Client: What is the target?

Consultant: It is the large polyvalent protein associated domain-containing protein from Xenorhabdus, possibly just one domain of it.

Client: The target sequence is: MDKSKLVIGQVVSTNLYNKGKGVIYSIHGEQNVASIRNLHGVISIGGSANFDIVFYNGSKSKLLPESILYGVQWHIHDEFVSQEEINVLLENAQSHEIKKKEEKDRKEAIYKKGIEDIINNHTYTHLNKVSSKYDTKEAIKNIRLDLKINFPGIKFSVRMSKSSVYISWGSESNITKEVVGNLLAKFKTGSFDTYEDIHKNEYTPFNEVFGSVDYISLRVE

The starting design, a 66-residue minibinder, is: MKPVAVADVRDPKEVIRKLREEFGDEVLAEQYGDNMVLVYARSEDVSEEEIEKIIKYLEELVRRDR

Folding the sequences together gives this model.
Amino acid sequence: MDKSKLVIGQVVSTNLYNKGKGVIYSIHGEQNVASIRNLHGVISIGGSANFDIVFYNGSKSKLLPESILYGVQWHIHDEFVSQEEINVLLENAQSHEIKKKEEKDRKEAIYKKGIEDIINNHTYTHLNKVSSKYDTKEAIKNIRLDLKINFPGIKFSVRMSKSSVYISWGSESNITKEVVGNLLAKFKTGSFDTYEDIHKNEYTPFNEVFGSVDYISLRVE
Amino acid sequence: MKPVAVADVRDPKEVIRKLREEFGDEVLAEQYGDNMVLVYARSEDVSEEEIEKIIKYLEELVRRDR
């Protein structure tokens, strides 16, 4: 018998979600280790139990199929912990879950506050609120308004292609690409906060109110 | 819910979409990590014949995924 039944307190580990080491704290149903089969090296079938696991990093996984623990992504350690340690891990996991929710709520409040600040910003009174942050046409109308008020008397060519905008103007104006780019950067998706845990297509409060484009091409002729 | 299978795949979202399309509400599929799908039967009374159908279809999906 190459596989023995797992018990509450058994230490396991996985690199999935960078979870690391964890402990089985509940077992549902009857284990049937002998029924577990691997198909083509990538599918595990069989087993009849589910496991609840609490990880030292504060996360939990519930109702994991028995066969998952015998796959290549997991290690079953010859280590066992007491119910007292399990209780400590469960309290840690509860605290981690609360902190995660608080951070999510805080980020949402900051975003909502940002929208209110953009709506009330006197700098943008010449712009029209959009019906959809996804509508590139409305964003480009606002870009044209922004160019008109900030560079009066200068002729800009503004062209749309899908979710991108292509802008050109004459060199006689003495307006640099840097000046125009700095003005229009607020219309790009993800320009509000680009820290690495944020998707590149993430929308900003400005985008929510006045629209977005994915790419801005600037050309002085 | 009764566990049926666990699969390593390159595109778990597509595998889940296909399982849902083929079996509807009879099969529950959940992504676990970047490259794993957990597959369950909704009914504890699911027949061995139905389990075999799910596994056979999953084998096909995994083969296409490669």

Where does it sit?

Consultant: Against a target strand spanning V42 to I45, a nearby patch around P65 and I68, and loops carrying L16, Y17, H40, Q73 and W74. All structures and binding effects here are computed estimates that experiments would have to confirm.

Client: Trial 1 makes the binder replacements P3->M, G33->M and R66->V. What happens?

Consultant: The set is predicted to be very harmful. In the binder's first strand, M3 keeps target P65 but loses S48 and N50. In a loop, M33 rests against target Y17 and K19 without glycine's backbone hydrogen bond to Y17, and neighboring Y32 loses contacts too. V66 gives up target V42. The blame could lie with any of them.

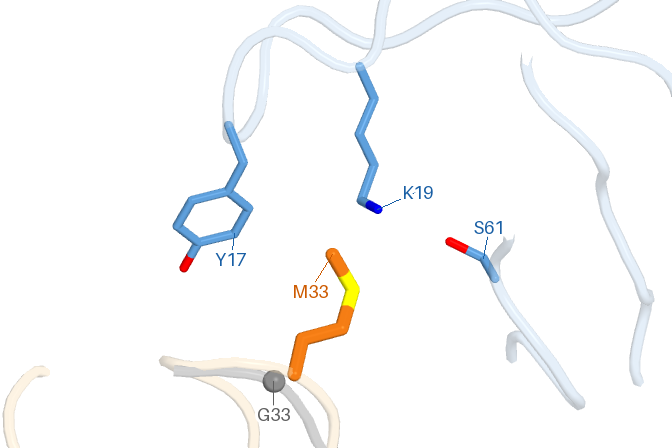
G33->M near target Y17, K19 and S61, with the old binder laid onto the new pose, the old residue gray, the new orange and target residues blue. Only one of the repeated predictions is pictured each time, with dashes for its possible hydrogen bonds; the description keeps to bonds found in a majority of the models.

Client: Trial 2 tries V4->L and L58->F.

Consultant: These are predicted to be severely harmful. Binder V4 only grazes the target strand, while L58, in the second helix, lies against target I43. Extra bulk may fit poorly, but the variant has no reliable placement from which to read contacts.

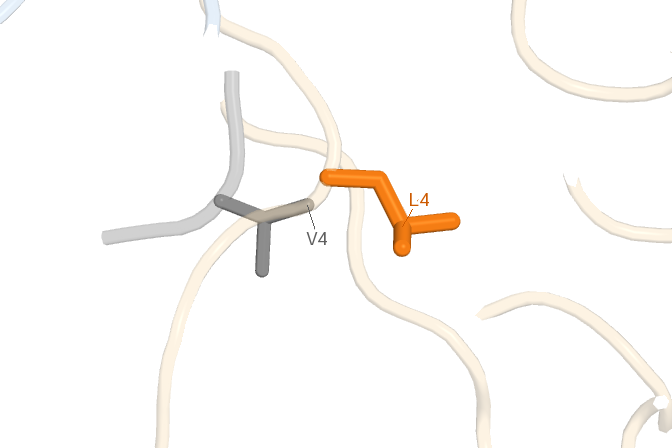
V4->L, with no target residue close enough to draw.

Client: What about V6->H and M36->S in trial 3?

Consultant: The pair is predicted to be harmful. Binder H6 keeps the backbone hydrogen bond to target S44 and the contact with I68, but loses P65. In the third strand, M36 touches target L16, I68 and Q73, whereas S36 reaches only L16. Reduced nonpolar contact may outweigh a new hydrogen bond from binder N35 to target Q73.

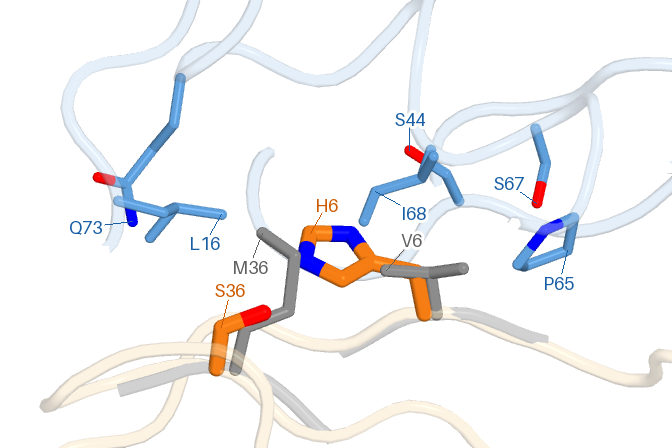
V6->H and M36->S with target L16, S44, P65, S67, I68 and Q73.

Client: Trial 4 combines A7->T, Q31->R and V62->A.

Consultant: A strongly harmful effect is predicted. Binder A7 and Q31 originally just brush the target, while V62 leans on target I43 from the second helix. Alanine might cover it less well, but the new arrangement is too uncertain to tell.

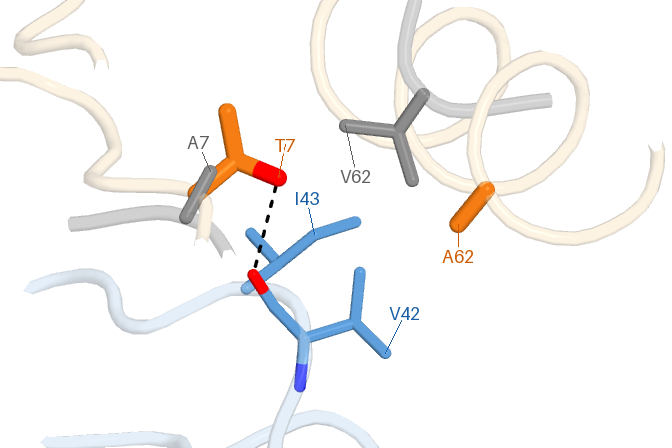
V62->A and A7->T beside target V42 and I43.

Client: And trial 5, V4->P with L38->F?

Consultant: That is predicted to be very harmful, with no dependable binding geometry. Proline lacks a backbone NH and could disturb the binder's first strand. Phenylalanine could crowd the third strand, where L38 meets target P65. Both explanations are guesses.

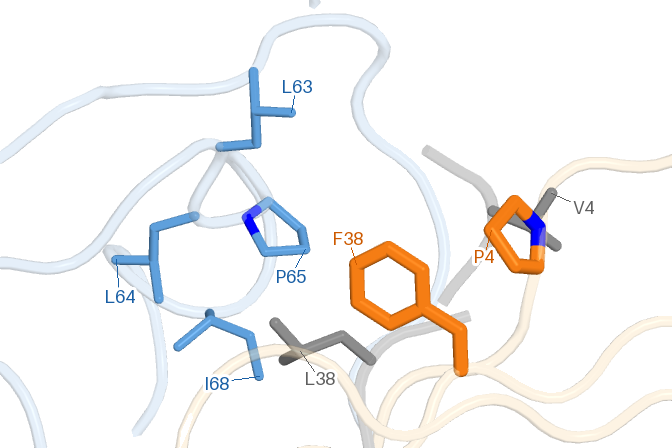
V4->P and L38->F near target L63, L64, P65 and I68.

Client: Trial 6 makes G33->P and N35->V.

Consultant: These loop replacements are predicted to be highly harmful, leaving the binder's position unresolved. Binder G33 hydrogen-bonds to target Y17 through its backbone, and N35 skims target L16 and Q73. Since methionine at 33 also comes in a losing set, the loop may need glycine's flexibility, though neither trial isolates it.

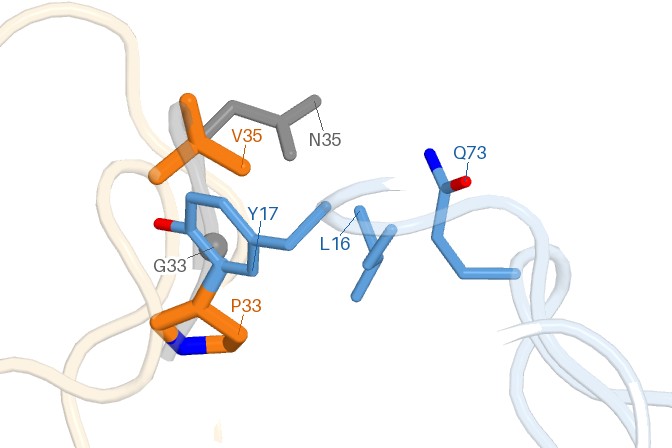
G33->P and N35->V near target L16, Y17 and Q73.

Client: Trial 7 brings P3->F, D8->L and M36->S.

Consultant: Together they are predicted to be helpful, and this becomes the current lead. Binder F3 touches target P65, giving up S48 and N50. L8 keeps the backbone bond to target V42 and trades aspartate's hydrogen bond to Q73 for side-chain packing. S36 now hydrogen-bonds to Q73, and binder Y32 switches its hydrogen bond from target S61 to W74. Serine at 36 also appears in trial 3, so its value may depend on its neighbors.

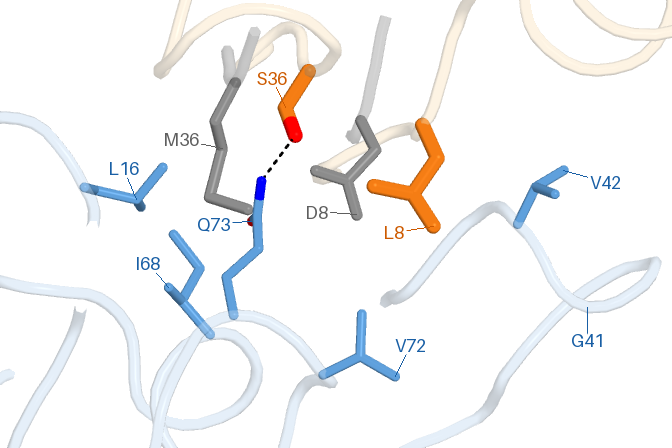
D8->L and M36->S with target L16, G41, V42, I68, V72 and Q73.

Client: Trial 8 adds V6->H and D34->P to that design.

Consultant: The prediction is helpful, so both join the current lead. Like valine, binder H6 bonds to the backbone of target S44 and touches I68, but it adds a hydrogen bond to Q73. That bond is absent in trial 3, when binder D8 is still present, so replacing the aspartate may free Q73 for histidine. P34 lightly touches target L16, where D34 has no lasting contact, and might stiffen its loop. The credit cannot be divided.

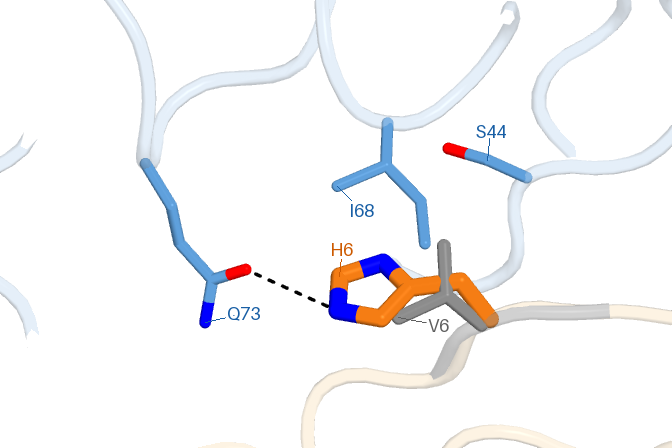
V6->H with target S44, I68 and Q73.

Client: Trial 9 is L38->V alone.

Consultant: It is predicted to be helpful and enters the current lead. Both side chains touch target I68, so the contacts do not explain the gain. Valine is compact and suits strands, which may matter here and would fit the poor result of the set containing phenylalanine.

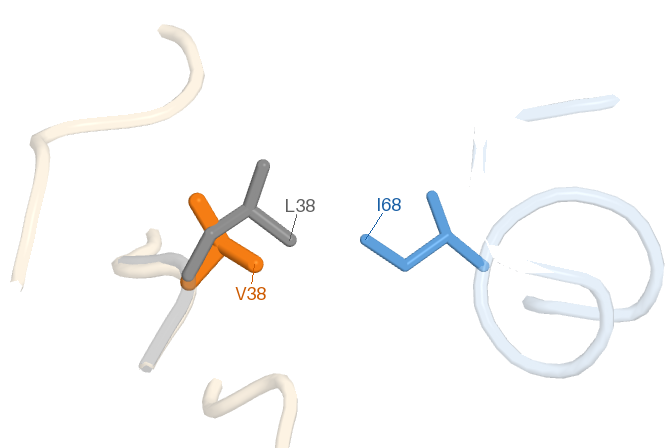
L38->V beside target I68.

Client: How about V4->L, Y32->F and S36->Y in trial 10?

Consultant: They are predicted to be very harmful. Binder L4, like valine, hardly engages the target. F32 keeps target L16 and I68 but, lacking tyrosine's hydroxyl, loses the hydrogen bond to W74, along with the Q73 contact. Y36 touches target Q73 without serine's hydrogen bond. These polar losses are a plausible cause.

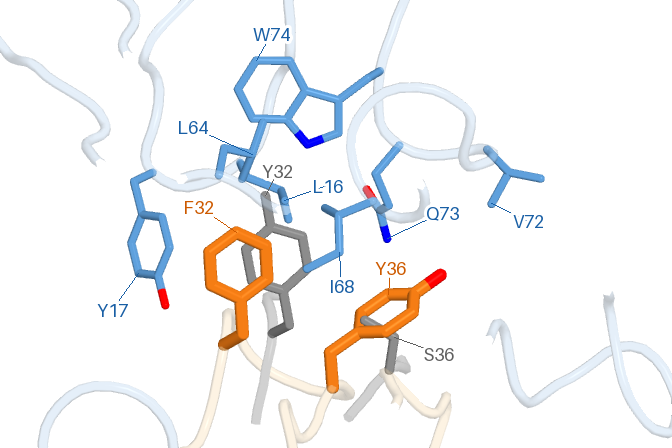
Y32->F and S36->Y with target L16, Y17, L64, I68, V72, Q73 and W74.

Client: Trial 11 tries Y40->H, L58->A and V62->A.

Consultant: This combination is predicted to be harmful. Binder position 40 loses its faint contact with target P65. In the helix, A58 scarcely reaches target I43, and A62 touches V42 instead of I43. Binder A5 and A7 pick up I43, but small alanines probably cannot replace the cover that leucine and valine give it.

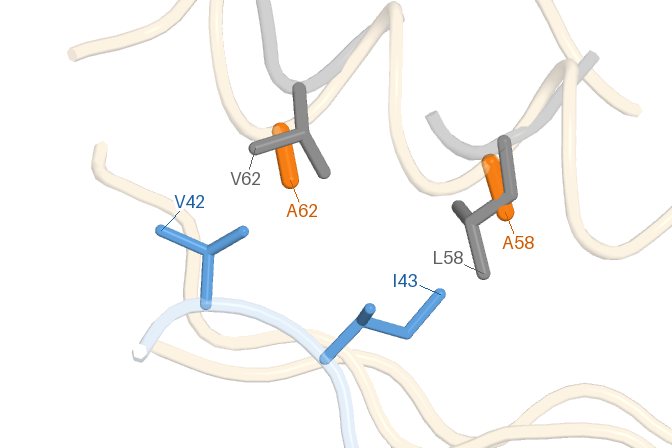
V62->A and L58->A beside target V42 and I43.

Client: Trial 12 pairs V4->W with S36->L.

Consultant: Here the prediction is severely harmful, and no trustworthy complex emerges. Tryptophan is a large substitute for binder V4, which only brushes target I45, and leucine's side chain cannot make the hydrogen bond from S36 to target Q73. Either could be responsible.

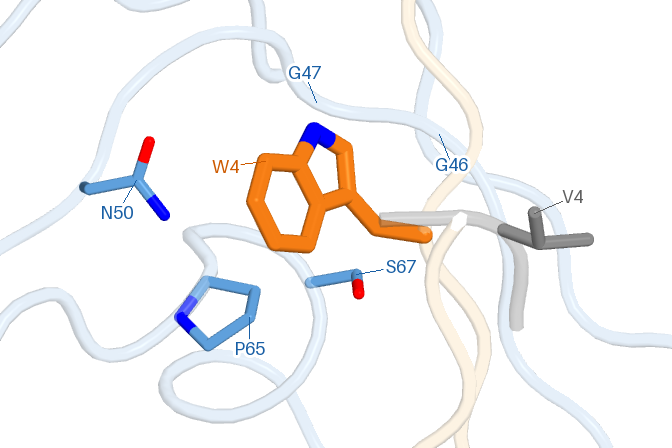
V4->W near target G46, G47, N50, P65 and S67.

Client: What does Q31->A do in trial 13?

Consultant: It is predicted to be harmless, with no clear gain, so the current lead keeps Q31. In the binder's second strand, either residue only grazes target Y17, suggesting that this side chain contributes little. A new hydrogen bond from binder R66 to the backbone of target H40 brings no evident benefit.

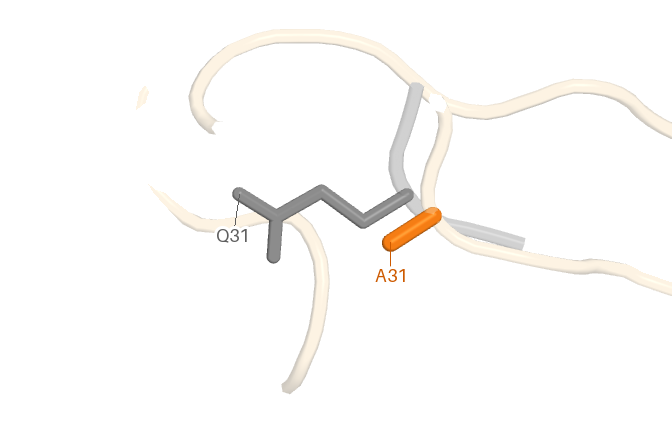
Q31->A, with no target residue near enough to show.

Client: Trial 14 makes F3->S, H6->M and I55->F.

Consultant: These are predicted to be strongly harmful. Binder S3 loses phenylalanine's contacts with target P65 and I68. M6 keeps target S44 and I68 but drops the hydrogen bond to Q73, while binder S36 and Y32 lose theirs to Q73 and W74. F55 meets target I45 as isoleucine does. The damage may come from losing both nonpolar cover and the polar network.

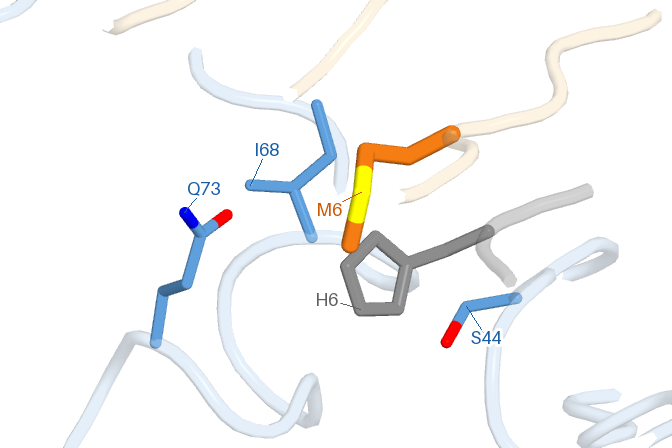
H6->M with target S44, I68 and Q73.

Client: And S36->L with L58->F in trial 15?

Consultant: The pair is predicted to be very harmful. Binder L36 touches target I68 and Q73 but lacks serine's hydrogen bond, while F58 still meets target I43. Binder H6 shifts its hydrogen bond from target Q73 to S67, and L8 loses its backbone bond to target V42. The larger side chains may push the paired strands apart.

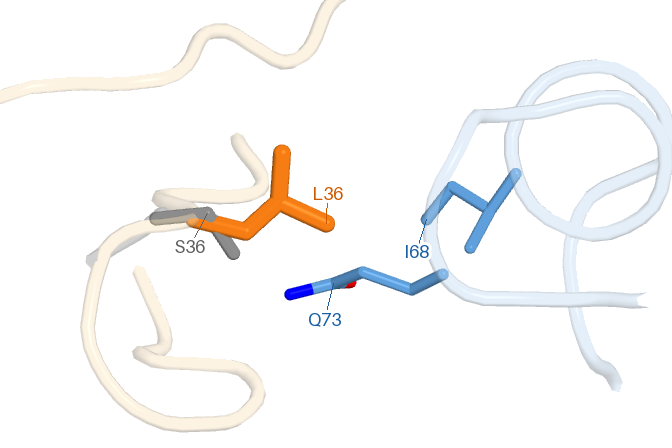
S36->L beside target I68 and Q73.

Client: Which design is best overall?

Consultant: The one from trial 9, carrying P3->F, V6->H, D8->L, D34->P, M36->S and L38->V. It is predicted to bind far better than the start, with a confidently modelled interface.

Its sequence is: MKFVAHALVRDPKEVIRKLREEFGDEVLAEQYGPNSVVVYARSEDVSEEEIEKIIKYLEELVRRDR

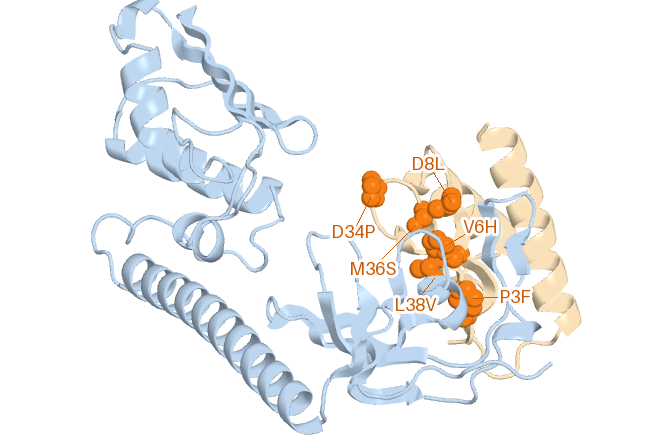
The final complex, with the target pale blue, the binder pale orange and side chains that differ from the start as orange spheres.

Client: So what does this target want from a binder?

Consultant: The predictions favor a strand whose backbone pairs with target S44 and V42 through binder positions 6 and 8, with nonpolar side chains around it. Binder F3 and a compact V38 cover target I68, F3 also meets P65, and L8 meets V42 and V72. From the helix, binder I55 covers target I45, L58 and V62 cover I43, and E59 hydrogen-bonds to H40.

They also favor polar partners for the target's loops: binder H6 and a small S36 for Q73, alongside leucine at 8, the Y32 hydroxyl for W74, and the G33 backbone for Y17.

The predictions lean against replacing binder V4 or G33, putting bulky residues back at 36, using phenylalanine at 38 or 58, and shrinking 58 and 62 to alanine. Those warnings all come from combined replacements, so each is tentative for any single position.